# Antibody replacements at the surface of a Zooshikella monooxygenase

The target is antibiotic biosynthesis monooxygenase from Zooshikella.

Target sequence: MMIKVIVSRQLSEGVEPNYEILLKEALQTVVIASGFISAESLVDVNDANHRLLISHWTDIQSWQKWLYSEARKNLVGQIRPMLCYEEEVKIYIHSEQHLGLVSVTPHR

Starting antibody Fv, with VH and VL each numbered sequentially: VH: QVQLQESGPGLVKPSETLSLTCTVSGSSISKDSWHWVRQPPGKGLEGLGVILSSGITYYNSALMSRVTISKDNSKSQVSLKMSSLTAADTAVYYCARLGKYQAMDVWGQGTTVTVSS VL: DIQMTQSPSSLSASLGDRVTISCSASQGIDKFLNWYQQKPDGTVKLLIYYASRLQSGVPSRFSGSGSGTDYTLTISSLQPEDIATYYCQQYKSLPYTFGGGTKLEIK

In silico complex, binder last:
């Protein structure tokens, strides 16, 4: 089942250029990960240090493989000191897929 | 409002395994990261390792062969195990929350561990 | 692991003195450094984050500076309540590490 993963980050003041460099490197790395489909990076119009990274994956197993990979751990390890607090990760499916799962598979 | 309390044996013998538990109240432990830090008598703070909210662990490289940190979200507990104890492991052991600015912002009261035959 | 070297290991100073404590990292840490105060009762308080930014509620006599590998904590006018041990901590990379501490006494 295809998923969307939303990573929310709050950057500390003064690290924005360094973050952009690391984010670009991370995006260049993730494009070769198994099950990766696409990503987009967003900036909150009311807070330039509030960042979202929205990525699409073929399934949750592919995301978990990337999440625990040495490549991601290294890149996120370099990003971590630039954050006010830990990043927030939320995983979603398309709402039409949820409706189909609810009507066919009564699992929550 | 978050409170941390370390518990475990006060006296252990050389070559044994230390088991400590940090009980967290006033917050769920699943969204935060948790350090273990020790302080030998008259010496400075030494980080032992961290368990991140994701469950990923990082250990002090000098100790990583002997140290394991784990957590139990349902019991709100963070645990430390350290094998092959020697007298050099005598210290006050603290658990601490990793907060804003990657700072350890909430500390337990500490528990004294003495390694002696 | 990034090694943090702190000097002096102990310091004795008079009330009103300017006190400077040094911290050196084994590699560049890009100002990802915190300063803590540990009171004699063992309680630990964050003073400075990101090398130079004052934590809320901390007196303005405390300041931090530095870049690369070399960092300092300064107390501009020593007060009686500043008796404590001071630690730097790097947060450039996990595992995070502390300096050896500087014990500050009033005399």
């Amino acid at each position: 089942m295809m998923i969307k993963v939303i990573v929310s980050r709050q950057l500390s003041e003064g690290v924005e250029p360094n973050y952009e460099i690391l984010l670009k490197e991370a995006l260049q790395t993730v494009v070769i990960a198994s099950g990766f489909i696409s990503a987009e990076s967003l900036v909150d119009v009311n807070d330039a240090n509030h960042r979202l990274l929205i990525s699409h994956w073929t399934d949750i197993q592919s995301w978990q493989k990337w999440l625990y990979s040495e490549a991601r751990k290294n890149l996120v390890g370099q990003i971590r000191p630039m954050l006010c607090y830990e990043e927030e990760v939320k995983i979603y499916i398309h709402s039409e897929q949820h409706l189909g799962l609810v009507s066919v598979t009564p699992h929550r | 409002q978050v409170q941390l309390q370390e518990s475990g044996p006060g006296l252990v013998k050389p070559s044994e395994t230390l088991s400590l538990t940090c009980t967290v109240s006033g917050s769920s432990i699943s969204k935060d990261s948790w350090h273990w830090v020790r302080q030998p008598p008259g010496k400075g703070l030494e980080g032992l390792g961290v368990i991140l909210s994701s469950g990923i662990t990082y250990y002090n490289s000098a100790l990583m062969s002997r140290v394991t940190i784990s957590k139990d979200n349902s019991k709100s507990q963070v645990s430390l195990k350290m094998s092959s104890l020697t007298a050099a492991d005598t210290a006050v052991y603290y658990c601490a929350r990793l907060g804003k600015y990657q700072a350890m912002d909430v500390w337990g009261q500490g528990t004294t561990v003495t390694v002696s035959s | 692991d990034i090694q943090m070297t702190q000097s002096p290991s102990s310091l004795s100073a008079s009330l009103g003195d300017r006190v400077t404590i040094s911290c050196s990292a084994s590699q560049g840490i890009d100002k990802f450094l915190n300063w803590y105060q540990q009171k004699p009762d063992g309680t630990v308080k964050l003073l400075i984050y990101y090398a130079s930014r004052l934590q809320s509620g901390v007196p303005s006599r405390f300041s931090g500076s530095g870049s690369g590998t070399d960092y300092t904590l300064t107390i501009s006018s020593l007060q009686p309540e500043d008796i404590a041990t001071y630690y730097c901590q790097q947060y450039k990379s996990l595992p995070y590490t502390f300096g050896g501490g500087t014990k500050l006494e009033i005399k």

All structures and outcomes here come from computer prediction, with nothing measured at the bench.

## VH CDR1 and CDR2

Q: In the first round, what does VH S54Y do?

A: The modelled interface improves, and this design becomes the current lead. Serine has no stable partner, whereas tyrosine rests against target L67 and V89 and hydrogen-bonds to R72 and E87. Its ring and hydroxyl appear to suit this mixed nonpolar and charged patch. VH L52, T57 and Y58 also gain contacts, while VL R53 and L94 lose some.

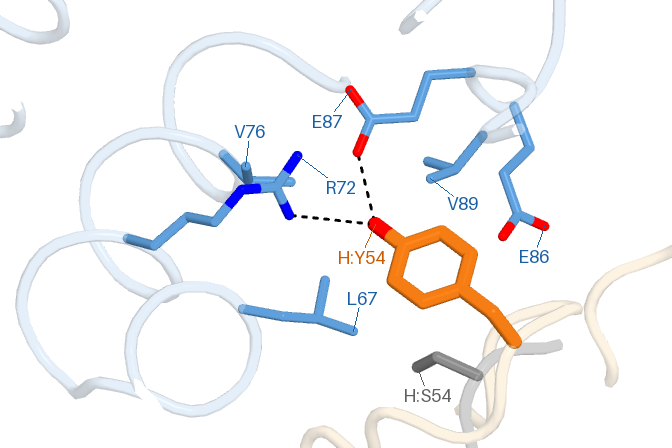
VH S54Y, with the old side chain gray, the new one orange, and target residues including L67, R72, E87 and V89 blue. Each close-up shows one of several predicted models, with close polar atoms joined by dashes; the text counts only contacts that most of the models share.

Q: With VH Y54 carried forward, how does VH S33R fare?

A: It is disfavored by the calculation. Arginine turns serine's hydrogen bond with target E86 into a salt bridge, but the antibody shifts, separating VH L52 and S53 from E86 and VH Y54 from target L67. Accommodating the long side chain probably costs more than the charge pair returns.

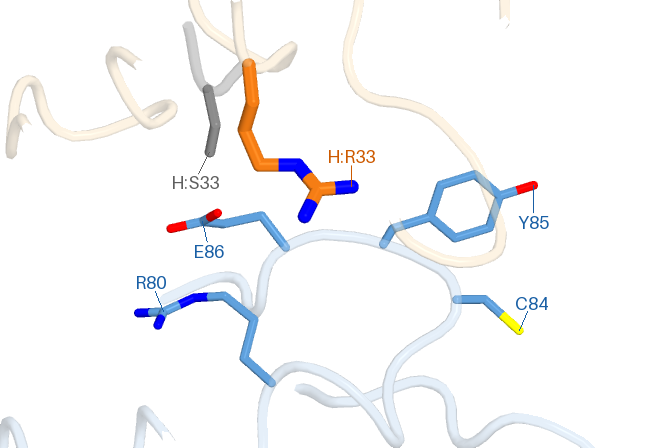
VH S33R beside target R80, C84, Y85 and E86.

## Around target P81, C84 and E86

Q: What follows from VL K92P, in CDR3?

A: The prediction is about the same, so lysine stays. It only grazes target G77 and P81, and proline only grazes P81, suggesting a peripheral position, although some contacts elsewhere drop away.

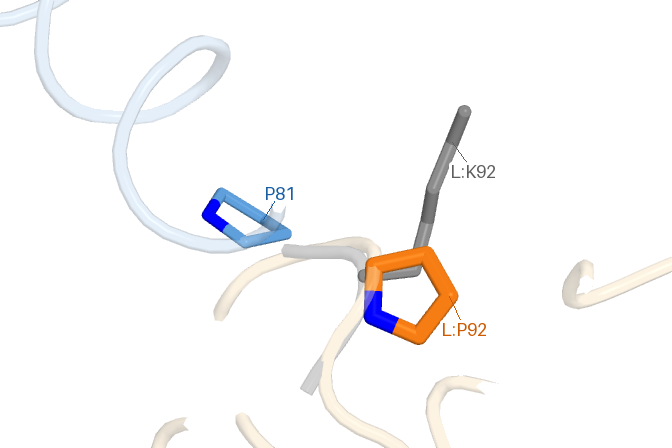
VL K92P near target P81.

Q: How does the calculation treat VH S33D?

A: It strongly disfavors the replacement. Serine hydrogen-bonds to target E86, but with aspartate the antibody cannot be placed reliably. Repulsion between neighboring carboxylates is a plausible cause.

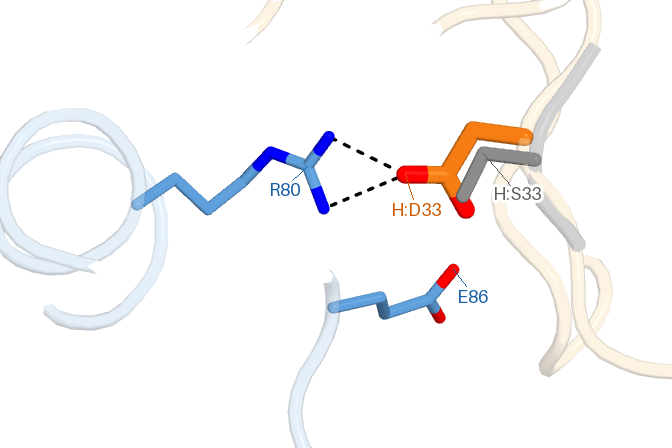
VH S33D with target R80 and E86.

Q: What is the effect of VH Y101F, in CDR3?

A: The modelled interface holds about level, and the current lead keeps tyrosine. Phenylalanine loses contact with target S12 but retains the packing and the backbone-to-backbone hydrogen bond with C84. The hydroxyl therefore looks dispensable.

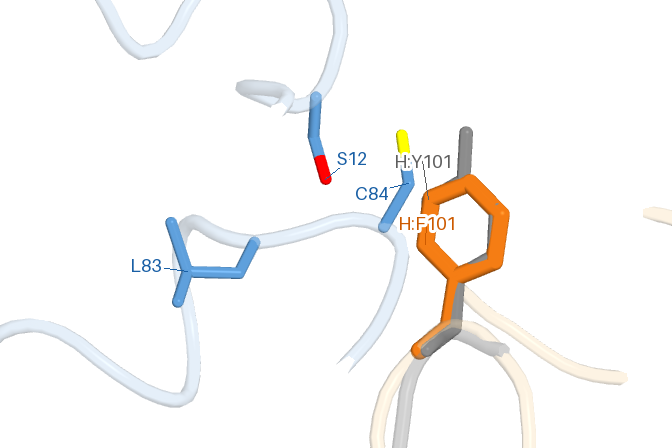
VH Y101F alongside target S12, L83 and C84.

Q: What happens with VL F32L, in CDR1?

A: It is predicted to stabilize the complex greatly, and it joins VH S54Y in the current lead. Phenylalanine lies against target V15 and P81, while leucine merely brushes P81. Elsewhere, VH Y58 gains a hydrogen bond to the target G77 backbone and packing against R80, though VH S53, Y101 and Q102 give up contacts. The smaller side chain may help indirectly, by letting VH settle differently.

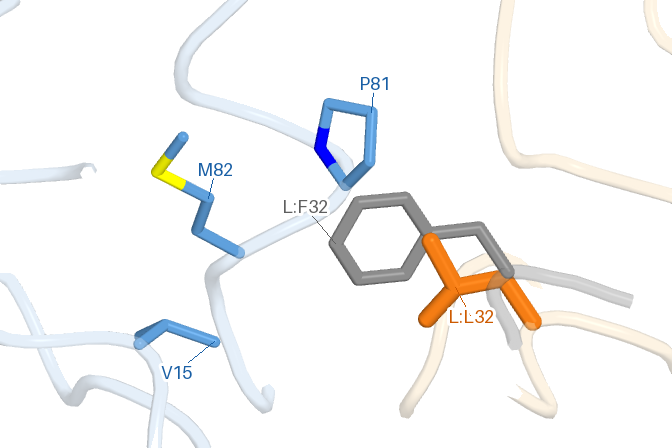
VL F32L near target V15, P81 and M82.

## VH CDR2 and the target's helical face

Q: On this new background, what does VH Y58F do?

A: The modelled interface deteriorates sharply. Phenylalanine still leans on target K73 and G77, but tyrosine's hydrogen bonds to their backbone disappear, along with its packing against R80. The hydroxyl seems to fasten the ring to the helix, and hydrogen bonds regained by VH S53 and Q102 do not compensate.

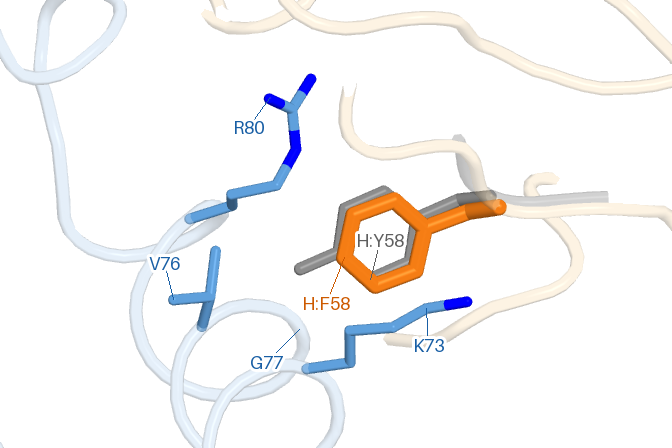
VH Y58F beside target K73, V76, G77 and R80.

Q: How does VH G55F compare with the current lead?

A: The calculation shows no clear preference, and glycine remains. It scarcely reaches target Y68, and phenylalanine finds no lasting partner, so the added ring apparently contributes little.

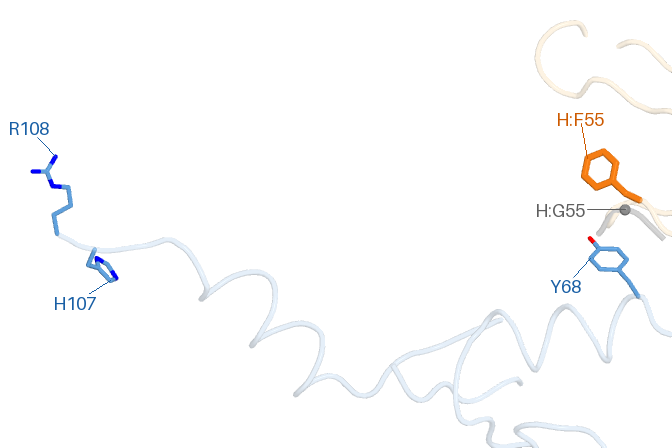
VH G55F with target Y68, H107 and R108.

## The loops facing target R80 to E86

Q: What comes of VL L32I?

A: This round is predicted to destabilize the complex. Isoleucine sits against target P81 more fully than leucine does, while VH I56 loses target L67. Since phenylalanine also presses on P81 and trails leucine, close packing here may interfere with the seating of VH.

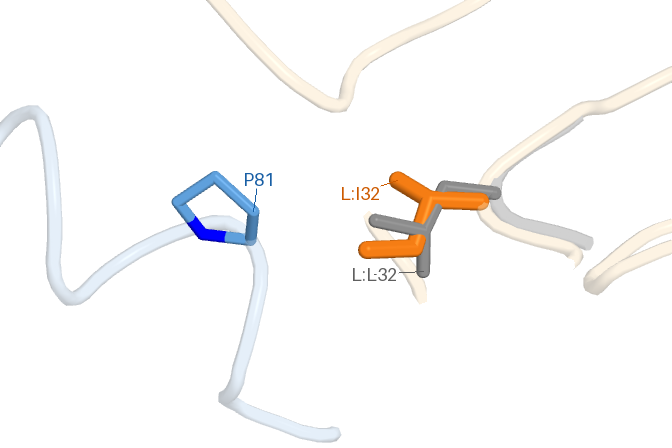
VL L32I next to target P81.

Q: How does VH Q102L, in CDR3, turn out?

A: The calculation disfavors it. Glutamine hydrogen-bonds to target R80 and E86, whereas leucine offers only packing against R80. An amide can both accept and donate hydrogen bonds, which likely suits these oppositely charged partners. A hydrogen bond gained between VL Y96 and target R80 does not make up the difference.

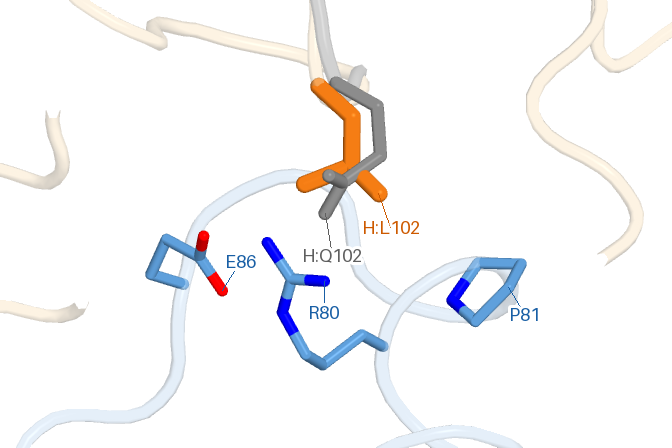
VH Q102L among target R80, P81 and E86.

Q: What does VL Y91R, in CDR3, do to the complex?

A: A large destabilization is predicted. Arginine keeps tyrosine's contact with target P81 and adds a hydrogen bond to its backbone. At target R80, however, VH Y58 loses its packing as VH Q102 gains contacts. An aromatic ring may suit the proline better than a positive charge placed so near R80.

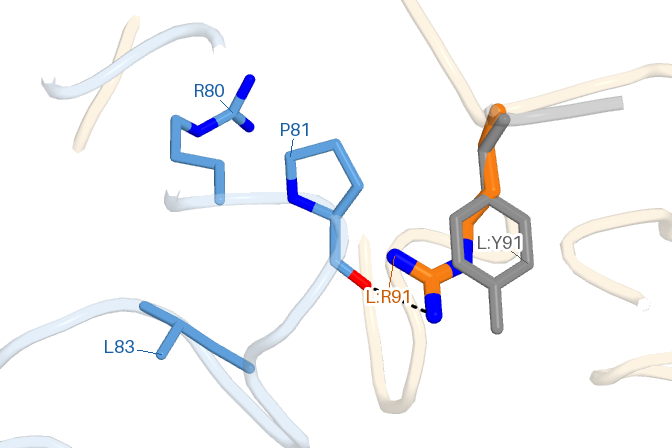
VL Y91R with target R80, P81 and L83.

Q: What is the result of VH Y101H?

A: The modelled interface deteriorates markedly. Histidine preserves the backbone hydrogen bond with target C84 but loses the packing there, and VH Y58 lets go of target G77. A new salt bridge between VH K31 and target E88 does not rescue it. Given that phenylalanine is tolerated, the position seems to need a larger, less polar ring than histidine's.

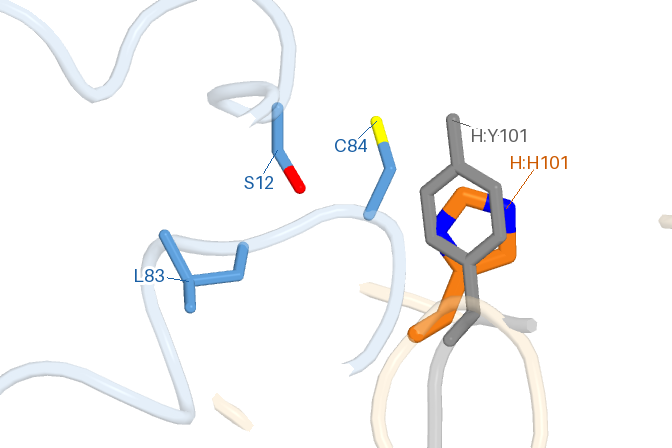
VH Y101H near target S12, L83 and C84.

Q: Where does VH Q102Y leave the design?

A: It is heavily disfavored by the calculation. Glutamine links target R80 and E86, while the tyrosine variant yields no trustworthy arrangement to inspect. Taken with the leucine round, this suggests a site for a slender polar side chain.

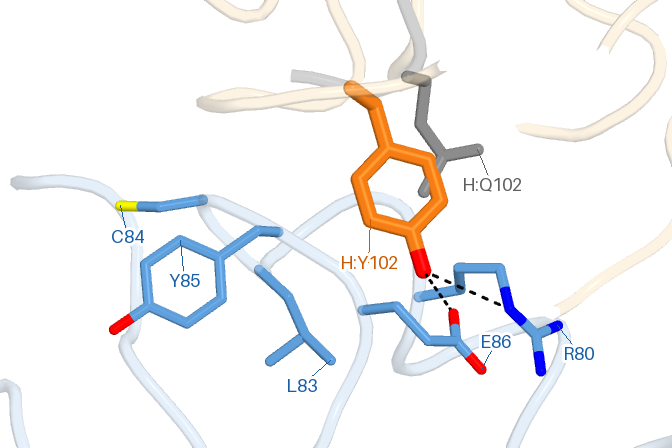
VH Q102Y beside target R80, C84 and E86.

Q: What about VH L52Y, in CDR2?

A: The modelled interface deteriorates. Either residue lies against target R80 and E86, but with tyrosine, VH Y58 loses target G77 and VH Q102 loses its hydrogen bond to R80. The bigger ring probably crowds its neighbors.

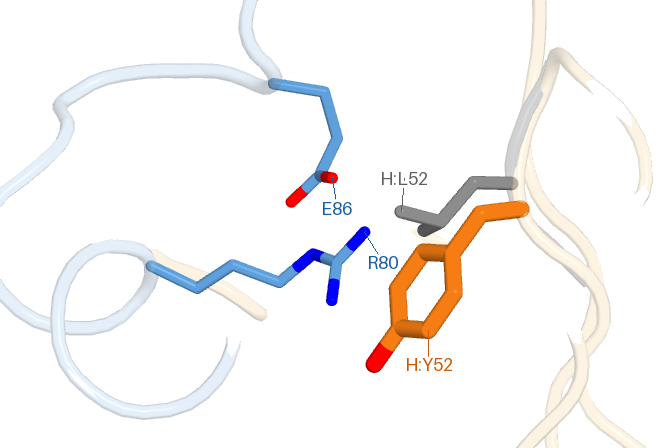
VH L52Y with target R80 and E86.

Q: How does VH K100H, in CDR3, fare?

A: It is predicted to destabilize the complex substantially. Lysine only skims target C84, while histidine settles against Y85. VH Q102 and VL L32 gain contacts too, but VH I56 leaves target L67 and VH Y58 leaves R80. Those losses may matter, though the contacts do not clearly explain so large an effect.

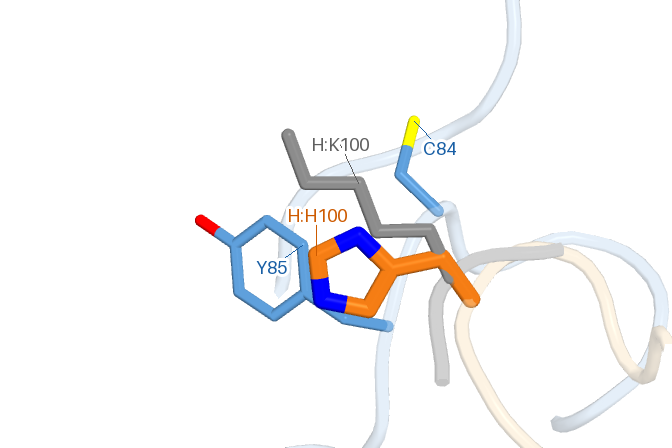
VH K100H alongside target C84 and Y85.

## VH CDR1 and CDR2 near target E86 to V89

Q: What does the calculation make of VH Y54M?

A: The replacement is strongly disfavored. In the current lead, tyrosine nestles against target L67, E87 and V89 and hydrogen-bonds to E87, while its backbone bonds to Y68. Methionine gives no dependable placement, suggesting that a flexible hydrophobic chain cannot stand in for the ring and hydroxyl.

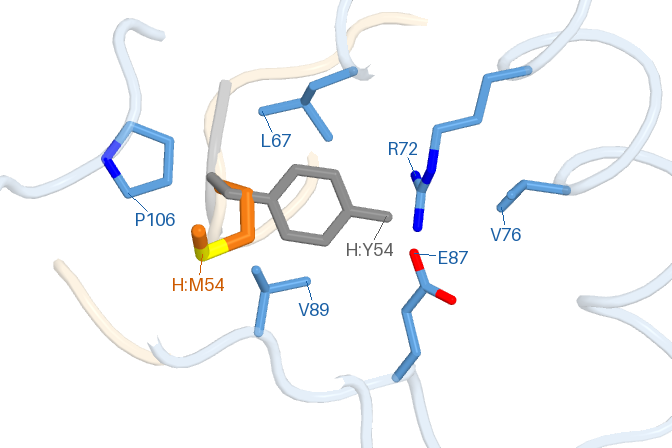
VH Y54M, overlaid on the current lead's pose, with target L67, R72, E87 and V89.

Q: What follows from VH S33T?

A: The modelled interface deteriorates severely. Serine now hardly reaches target E86, whereas threonine hydrogen-bonds to it, and VL R53 gains a salt bridge with target E13. Yet VH I56 and Y58 lose their packing against target L67 and R80, respectively. As with arginine, added bulk here may disturb CDR2.

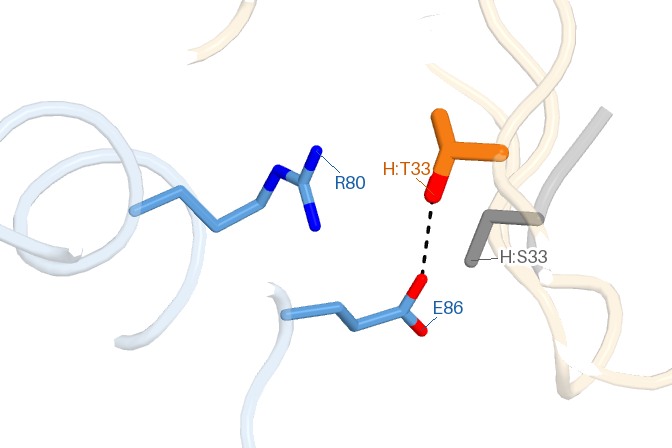
VH S33T near target R80 and E86.

Q: What is the effect of VH Y54H?

A: It is predicted to destabilize the complex greatly. Tyrosine spans target L67, E87 and V89, but with histidine the antibody's position is too uncertain to assign contacts. The smaller, more polar ring presumably cannot cover the same patch.

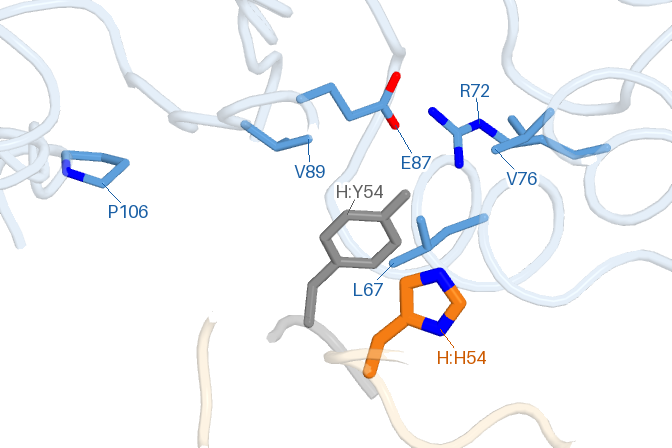
VH Y54H among target L67, R72, E87 and V89.

## The whole interface

The best design overall is VH S54Y + VL F32L, which the calculation strongly favors over the start and models with confidence.

Final sequence: VH: QVQLQESGPGLVKPSETLSLTCTVSGSSISKDSWHWVRQPPGKGLEGLGVILSYGITYYNSALMSRVTISKDNSKSQVSLKMSSLTAADTAVYYCARLGKYQAMDVWGQGTTVTVSS VL: DIQMTQSPSSLSASLGDRVTISCSASQGIDKLLNWYQQKPDGTVKLLIYYASRLQSGVPSRFSGSGSGTDYTLTISSLQPEDIATYYCQQYKSLPYTFGGGTKLEIK

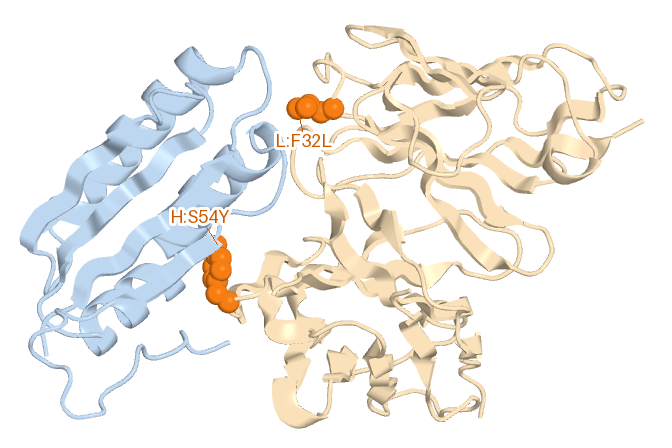
The whole final complex, with the target pale blue, the binder pale orange, and side chains that differ from the start as orange spheres.

The predictions favor a binder that holds this target mainly through VH. In CDR2, they favor tyrosine at VH 54 to span target L67, E87 and V89, and tyrosine at VH 58 to hydrogen-bond to the helix backbone. VH I56 and the T57 backbone support that grip, and leucine at VH 52 fits against target R80 and E86.

In CDR3, they favor tyrosine or phenylalanine at VH 101 against target C84, and glutamine at VH 102 between target R80 and E86, with VH L98 also resting on E86. Near target P81, the preferred residues are tyrosine at VL 91 and a lightly touching leucine at VL 32.

The replacements to avoid, by these predictions, are bulkier or charged residues at VH 33, tyrosine at VH 52 or 102, histidine at VH 100, and arginine at VL 91. A new local contact is a poor guide by itself, since several disfavored variants gain one while VH CDR2 loses part of its hold on the target's helical face.